# Designing a minibinder for a bacterial DUF192 protein

The surface this binder covers, on a bacterial DUF192 domain-containing protein, combines a short helix, a pair of strand phenylalanines and loops rich in aromatic side chains. The 94-residue minibinder meets it with a sheet and a C-terminal tail.

Target: MNFFQTFLLLWLVGPLLQAGGLAKLTIGDHALVVELATEPQEQVNGLMNRASLNADHGMLFIFPQPKQAYFWMHNTSIPLDVAFLDPDGTILEILPLVPFEEKRVVSKSSQVAYAIETNRDWFASRNIKAGDQVKGLPRN

Starting binder: MKSYEVKLSEAKDFLEKAGIKNVEVLGKVFAILVEDLDEELQEELVELVEEAGQDPEELRELFENDPEGSITGMVQEDEDGELVVTFYPDPVLN

Folding the sequences together gives this model.
């Protein structure tokens, strides 16, 4: 492999590996490892058809423009909560997501830039609530 | 807020043209990117919704105002057991 091809491969693979899978978020003293959902199909799929989610794992949804967010639990068996965040990473609200419920859960705000899904009660058991700041968010 | 229900038999040609395959799977969920629909396909979807007796206002607003947007689609059964596709011009996420 020539020198030029080596630089190109390392450059393209390196950023994608760091950006393409997982991120670590911090809320107060608590860490959460999230899968990233940035592409529309990833966001539509979410945690559908998963048997479980590790205790300190979640999914981070990143929206290119702030919006009102609509969530459901179609084919989703894991009891979850969803936190809606503004562009600054401030939690606006946290709502339960009931397994298999197809009635939409809708954010009150139209300024949602991120959403975080966790196992049910992950936020509450850590006394995390609206107004708290999430650190470690990727640029949206 | 708005959703549009269309018989799957009537939507199949549109879905294939939009790149959605294997649509006769109950419970299938998919995304259609606005940028993947040319003006002709956008108008086809509007016409499908109108022919089903529904007001496509939010669909037209999506196409006019959000070229980076997407539509969530789901294959469901209606009350008679017929397969339908429900289109959500505001994406519904999981």
């Amino acid at each position: 492999m020539n020198f030029f091809q080596t630089f190109l491969l390392l450059w393209l693979v390196g950023p994608l590996l760091q950006a393409g899978g997982l991120a670590k978020l911090t809320i107060g003293d608590h860490a959460l490892v999230v899968e990233l959902a940035t592409e529309p199909q990833e966001q539509v799929n979410g945690l559908m058809n998963r048997a479980s989610l590790n205790a300190d794992h979640g999914m981070l949804f990143i929206f290119p423009q702030p919006k009102q967010a609509y969530f459901w639990m179609h084919n989703t068996s894991i009891p979850l909560d969803v936190a809606f965040l503004d562009p600054d990473g401030t939690i606006l609200e946290i709502l339960p997501l009931v397994p298999f419920e197809e009635k939409r859960v809708v954010s009150k705000s139209s300024q949602v830039a991120y959403a975080i899904e966790t196992n049910r009660d992950w936020f509450a058991s850590r006394n995390i609530k609206a107004g708290d700041q999430v650190k470690g968010l990727p640029r949206n | 807020m708005k959703s549009y229900e269309v018989k799957l038999s009537e939507a199949k040609d549109f879905l294939e043209k939009a790149g959605i395959k294997n649509v006769e799977v109950l419970g299938k969920v998919f995304a259609i990117l606005v940028e993947d629909l040319d003006e002709e396909l956008q108008e086809e979807l509007v016409e499908l919704v109108e022919e089903a007796g529904q007001d496509p206002e939010e669909l037209r607003e999506l196409f006019e105002n959000d070229p980076e947007g997407s539509i969530t689609g789901m294959v469901q059964e209606d009350e008679d057991g017929e397969l339908v596709v429900t289109f959500y011009p505001d994406p519904v996420l999981n």

All structures and binding effects here are computed, and none has been tested experimentally. Each variant changes the binder's running best, initially the starting design, and is compared with it.

## The contacts around target Trp72

Q: Binder Tyr88, on strand 4, rests against target Trp72. Would p.Tyr88Gln compromise the binder's hold?

A: Yes, severely, according to the prediction. No reliable bound arrangement emerges, perhaps because glutamine cannot replace the ring's broad packing surface.

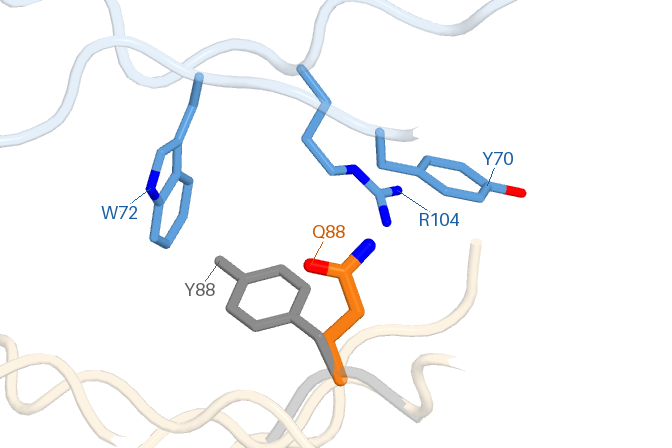
p.Tyr88Gln, overlaid on the earlier pose near target Tyr70, Trp72 and Arg104, with the old side chain gray, the new orange and target residues blue. The close-ups each come from a single predicted structure, whose polar contacts are dashed; the text counts only contacts that most of the models share.

Q: In the binder's tail, Val92 touches target Tyr70, Trp72 and Arg104. Is p.Val92Ile likely to hurt the interaction?

A: Yes, it likely does. The binder's placement becomes uncertain, and the contacts don't explain why one extra carbon matters here.

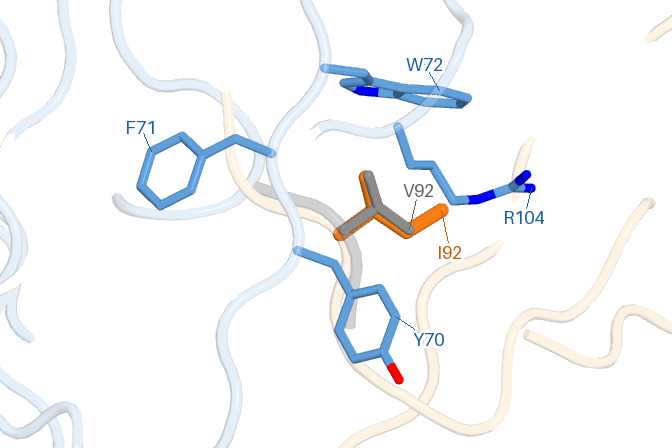
p.Val92Ile beside target Tyr70, Phe71, Trp72 and Arg104.

Q: Binder Leu33, on strand 2, meets target Pro40. Beside Val92, binder Leu93 contacts target Gln43, Phe61, Phe63 and Phe71 and pairs its backbone with Tyr70 and Trp72. Would p.Leu33Met, p.Val92Ala and p.Leu93Thr together disrupt binding?

A: Yes, predicted binding suffers badly. No dependable complex appears, and the blame can't be divided among the changes.

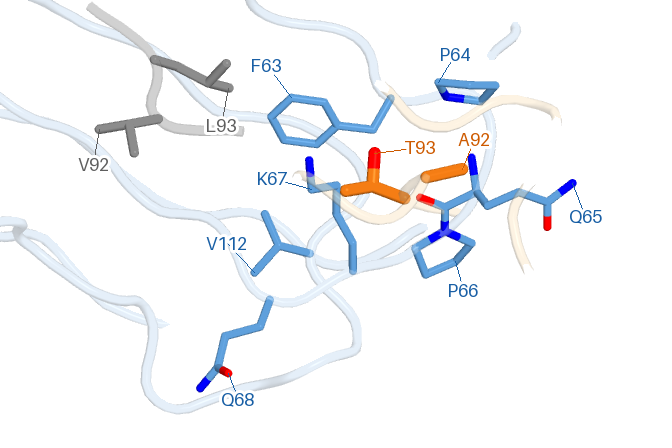
p.Leu93Thr and p.Val92Ala, overlaid on the earlier pose, with target Phe63, Pro64 and Lys67.

Q: Binder Met74, on strand 3, lies against target Trp72 and His74. What happens to affinity with p.Met74Glu?

A: Predicted affinity falls, and the docking is unresolved. A carboxylate may be costly against these rings and near target Glu102.

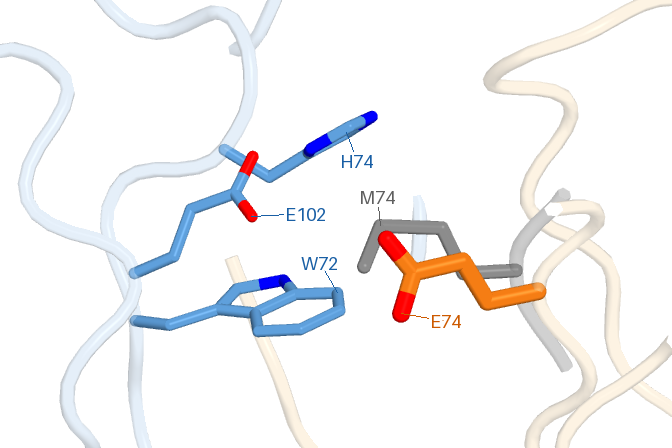
p.Met74Glu with target Trp72, His74 and Glu102.

Q: Binder Leu93 sits among the target's phenylalanines, while terminal Asn94 touches target Trp72 and hydrogen-bonds to Gln43, His74 and Thr76. Do p.Leu93Ala and p.Asn94Asp improve on the running best?

A: No, they are a large predicted step backward, without a trustworthy pose. Lost packing or added charge could be responsible.

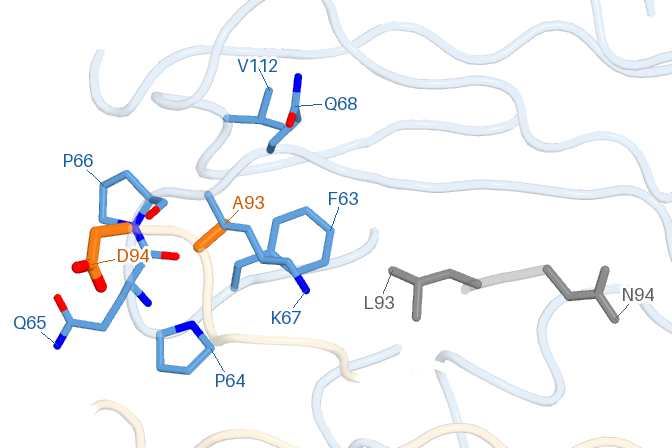
p.Asn94Asp and p.Leu93Ala, overlaid on the earlier pose, with target Phe63, Pro64 and Lys67.

Q: With p.Tyr88Ala trimming the ring that meets target Trp72, would the binder lose grip?

A: Yes, its modelled grip loosens greatly, leaving its position in doubt. As with glutamine, the missing ring is a plausible cause.

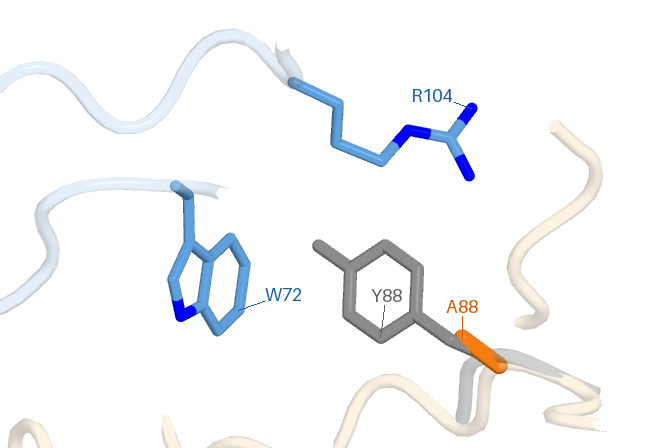
p.Tyr88Ala, overlaid on the earlier pose, near target Trp72 and Arg104.

## The target's helix and neighboring rings

Q: Would p.Leu33Phe, at the binder's contact with target Pro40, compromise the hold?

A: Yes, the expected hold is far weaker, with no convincing fit. A rigid ring may be too bulky beside the helix.

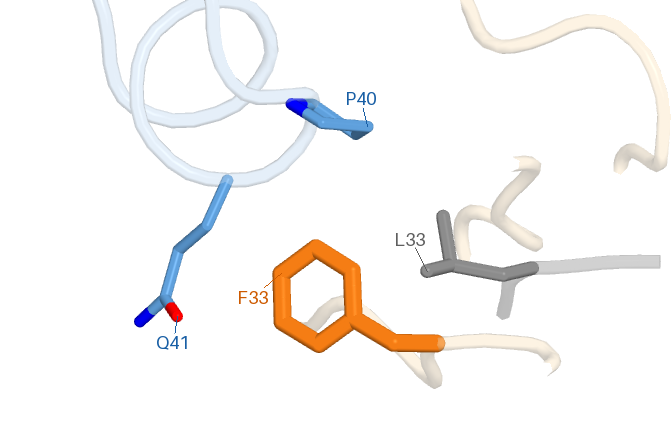
p.Leu33Phe next to target Pro40 and Gln41.

Q: Binder Ser70, on strand 3, also touches target Pro40, and Leu93 lies against the target's phenylalanines. Are p.Ser70Leu and p.Leu93Ile likely to hurt the interaction?

A: Yes, likely a great deal. The modelled complex is unreliable. Added bulk at 70 or branching near the backbone at 93 might interfere.

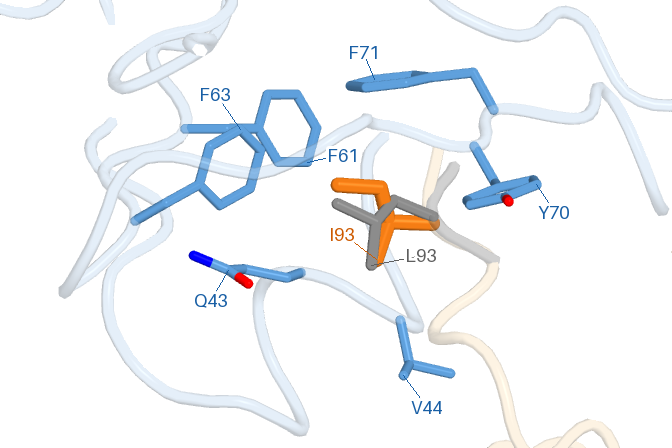
p.Leu93Ile among target Gln43, Phe61, Phe63 and Phe71.

Q: Binder Phe30, on strand 2, only grazes target Gln41 and Val44. Would p.Phe30Asn disrupt binding?

A: Yes, the predicted disruption is large, and no clear binding mode remains. Such faint contacts don't explain it, though asparagine may suit the strand poorly.

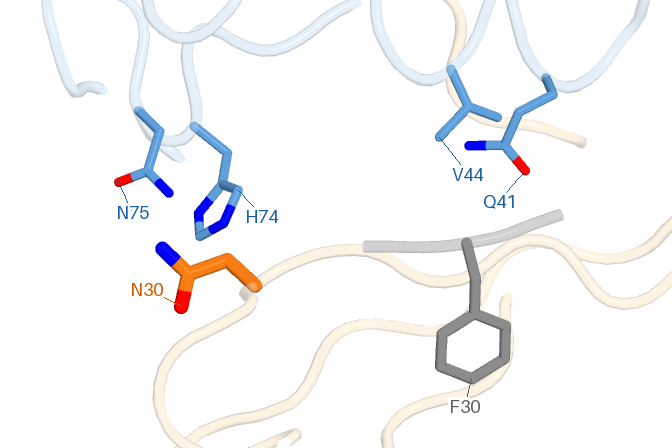
p.Phe30Asn, overlaid on the earlier pose, near target Gln41, Val44 and His74.

Q: Binder Phe30 skims the target's helix, Met74 meets target Trp72 and His74, and Leu93 contacts the phenylalanines. What happens to affinity with p.Phe30Lys, p.Met74Ile and p.Leu93Gln?

A: Computed affinity falls sharply. With no credible pose and several sites altered, the cause stays open.

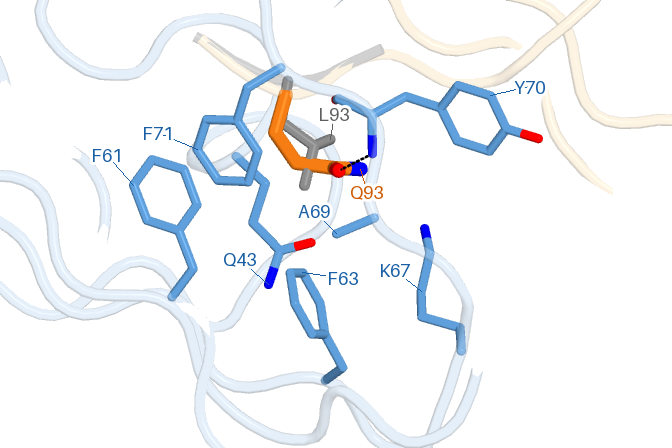
p.Leu93Gln among target Gln43, Phe61, Phe63 and Phe71.

Q: Binder Phe30 brushes target Gln41 and Val44, and Gln76, on strand 3, brushes target Glu102. Do p.Phe30Thr and p.Gln76Lys improve on the running best?

A: No, the prediction is roughly equal, so neither is kept. Thr30 retains the light contacts, while Lys76 finds no lasting partner. Binder Val29 gains a backbone hydrogen bond to target Gln41 and Ala31 reaches target Val44, but Val92 leaves target Tyr70. Position 30 apparently needs no ring, perhaps because threonine suits strands.

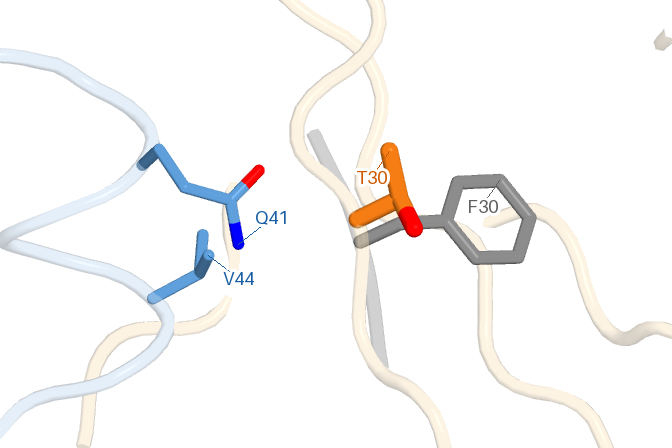
p.Phe30Thr beside target Gln41 and Val44.

Q: Binder Ala31, on strand 2, touches target Pro40 and makes a backbone hydrogen bond to Gln41. Binder Val92 and Asn94 both contact target Trp72. Would p.Ala31Val, p.Val92Ile and p.Asn94Leu loosen the grip?

A: Yes, considerably in the model, which cannot place the binder securely. Isoleucine already scores as a setback alone, and leucine cannot make Asn94's side-chain hydrogen bonds, so several causes are possible.

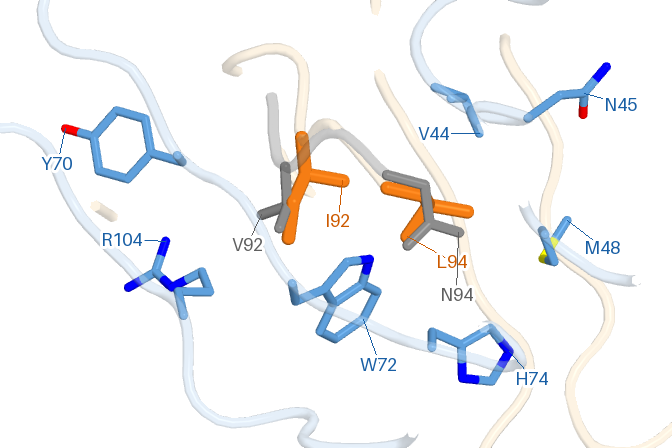
p.Asn94Leu and p.Val92Ile with target Met48, Trp72, His74 and Arg104.

Q: Binder Met1 and Val92 touch target Tyr70, and Ala31 sits against target Pro40. Would p.Met1Tyr, p.Ala31His and p.Val92Asn compromise the hold?

A: Yes, the predicted loss is severe and the geometry uncertain. Crowding at 31 or polarity at 92 could contribute, but neither is isolated.

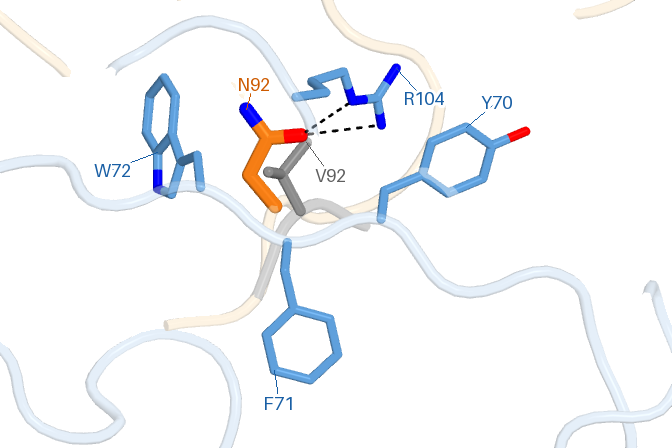
p.Val92Asn beside target Tyr70, Phe71, Trp72 and Arg104.

Q: Binder Met74 leans on target Trp72 and His74. Is p.Met74Phe likely to hurt the interaction?

A: Yes, likely very much. No well-supported complex results, and the contacts don't reveal why this ring fares poorly beside the target's rings.

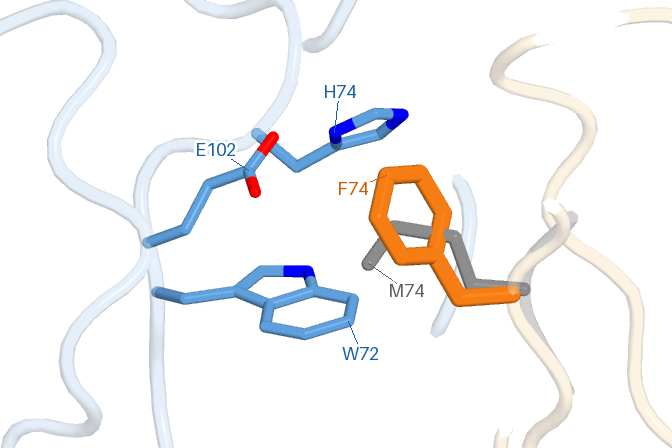
p.Met74Phe, overlaid on the earlier pose, with target Trp72, His74 and Glu102.

## The binder's two ends

Q: Binder Leu93 contacts target Gln43, Phe61, Phe63 and Phe71. Would p.Leu93Asn disrupt binding?

A: No, it greatly enhances predicted binding and becomes the running best. Asn93 gives up Gln43 but keeps the phenylalanine contacts and the backbone pairing with target Tyr70 and Trp72, adding a side-chain hydrogen bond to Tyr70's backbone. Binder Met1 also reaches target Val106.

Asparagine resembles leucine in shape, so it probably fills similar space while satisfying a backbone polar group. Polarity alone may not suffice: threonine and glutamine appear in poorer variants, though alongside other changes.

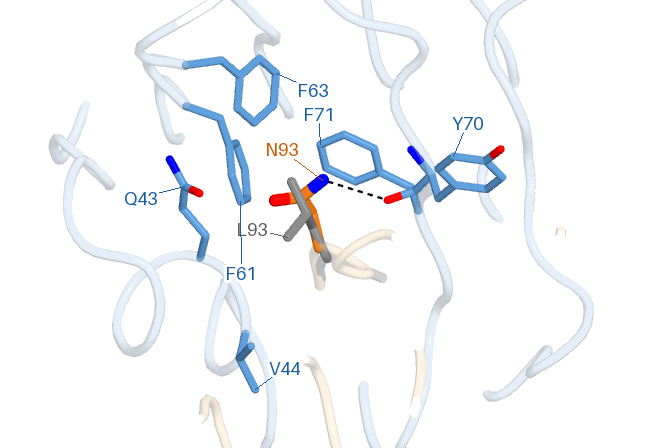
p.Leu93Asn among target Phe61, Phe63, Tyr70 and Phe71.

Q: Binder Met1 now touches target Tyr70, Arg104 and Val106, while Leu26, in a loop, has no persistent target contact. What happens to affinity with p.Met1Gln and p.Leu26Asp?

A: Predicted affinity rises, and both are carried forward. Gln1 loses Val106, keeps the other contacts and hydrogen-bonds to Arg104, whose charged tip suits an amide oxygen. Asp26 remains unengaged, and binder Gln76 gains a hydrogen bond to target Glu102. The new bonds may help, but neither change can take sole credit.

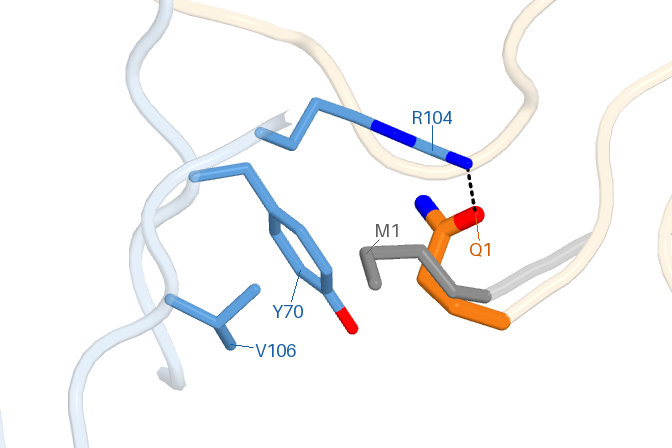
p.Met1Gln with target Tyr70, Arg104 and Val106.

## Where the sheet and tail meet the target

Q: Binder Ser70 touches target Pro40, and Tyr88 now lies against target Trp72 and Arg104. Do p.Ser70Glu and p.Tyr88Leu improve on the running best?

A: No, they are a major predicted step backward. Glu70 still meets Pro40, but Leu88 scarcely reaches either partner. Binder Asp90 loses target Tyr70, and Asn94 loses a backbone hydrogen bond to target Leu47. The other replacements at 88 point toward the missing tyrosine, although Glu70 may contribute.

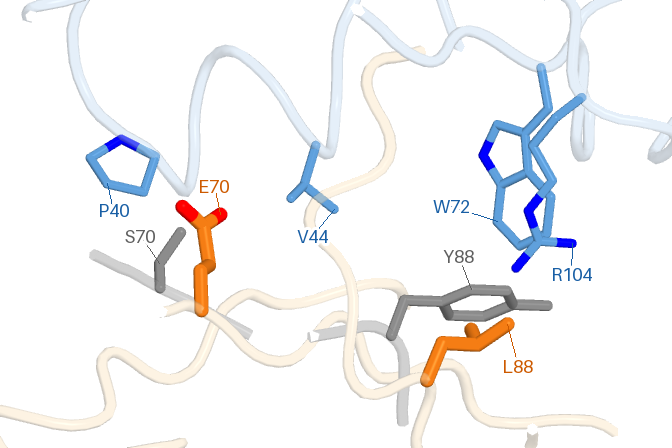
p.Tyr88Leu and p.Ser70Glu with target Pro40, Val44, Trp72 and Arg104.

Q: Binder Leu33 rests on target Pro40. Binder Asn94 touches target Trp72 and hydrogen-bonds to Gln43, Leu47, His74 and Thr76. Would p.Leu33Ala and p.Asn94Thr loosen the grip?

A: No, the modelled grip tightens, and both join the running best. Ala33 only grazes Pro40. Thr94 keeps the Gln43 bond, trades the others for bonds to target Trp72 and the Val44 backbone, and nestles against Met48 and Trp72. Binder Ala31 and Glu68 gain target Val44 and Pro64, respectively, while Val92 loses target Tyr70.

Threonine's hydroxyl and methyl seem suited to this partly polar, partly greasy site. Alanine may also let the sheet settle against the helix, but the effects aren't separated.

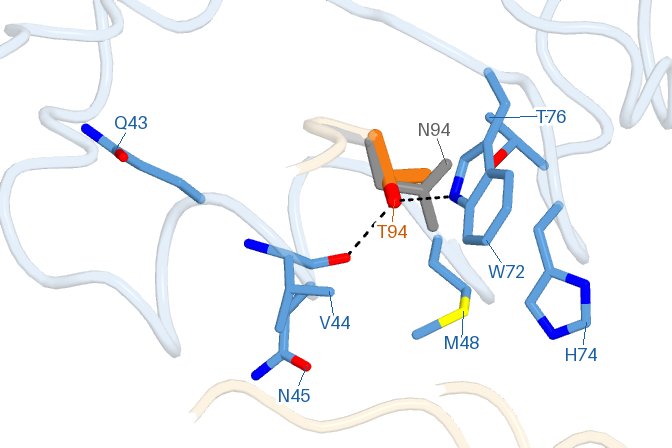
p.Asn94Thr among target Gln43, Val44, Met48 and Trp72.

Q: Binder Asp13, in helix 1, has no regular target partner. Met74 meets target Trp72 and His74, and Val92 now touches target Phe71, Trp72 and Arg104. Would p.Asp13Glu, p.Met74Tyr and p.Val92Ile compromise the hold?

A: Unlikely; the predicted hold tightens, and all are kept. Glu13 stays unengaged and Ile92 retains valine's partners. Tyr74 keeps both ring contacts and adds packing and a hydrogen bond with target Glu102. Binder Tyr88 leaves target Trp72 and hydrogen-bonds to Arg104, while binder Val29 exchanges target Met48 for Trp72.

Tyrosine's hydroxyl could explain why it fares differently from phenylalanine, but its companions and the background differ too. Ile92, unfavorable alone earlier, may depend on that context.

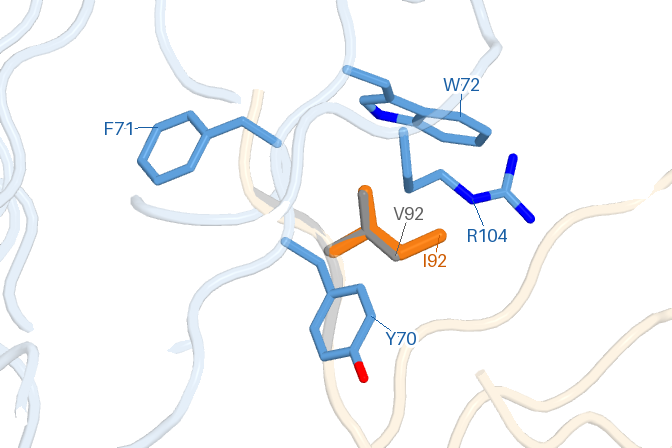
p.Val92Ile beside target Tyr70, Phe71, Trp72 and Arg104.

## What this target wants

That last variant is the overall best, with a confidently modelled interface and far better predicted binding than the start.

Final binder: QKSYEVKLSEAKEFLEKAGIKNVEVDGKVFAIAVEDLDEELQEELVELVEEAGQDPEELRELFENDPEGSITGYVQEDEDGELVVTFYPDPINT

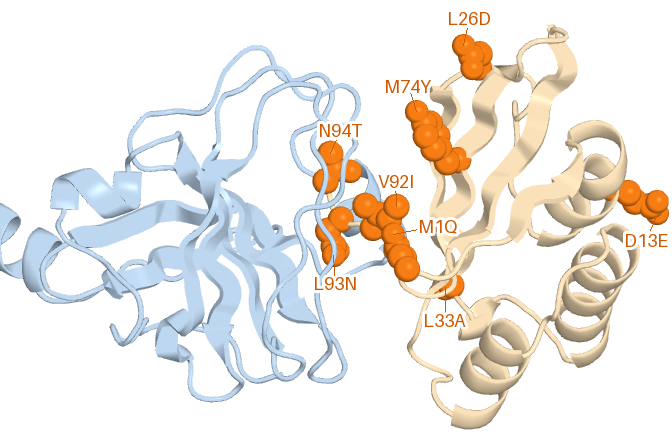
The final complex, with the target pale blue, the binder pale orange and changed side chains as orange spheres.

The predictions favor a tail that combines backbone pairing with compact polar side chains. Binder Asn93 has the clearest support, fitting among the target's phenylalanines while bonding to the Tyr70 backbone. Valine or, in the final setting, isoleucine serves at 92, and threonine at 94 offers both packing and hydrogen bonds.

They also favor keeping binder Tyr88 beside target Arg104. With less direct evidence, they support binder Gln1 bonding to that arginine, binder Tyr74 spanning target Trp72, His74 and Glu102, and small side chains at binder positions 31, 33 and 70 along the helix. The final model also has binder Gly27 and Val29 against target His74, and binder Asp66 and Asp90 forming salt bridges with target Lys67, though no variant changes these positions.

The predictions argue against shrinking Tyr88 or placing asparagine at 30, phenylalanine at 33, or glutamate or phenylalanine at 74. They favor side chains that fit the available space and offer a hydrogen bond where the target has a partner waiting.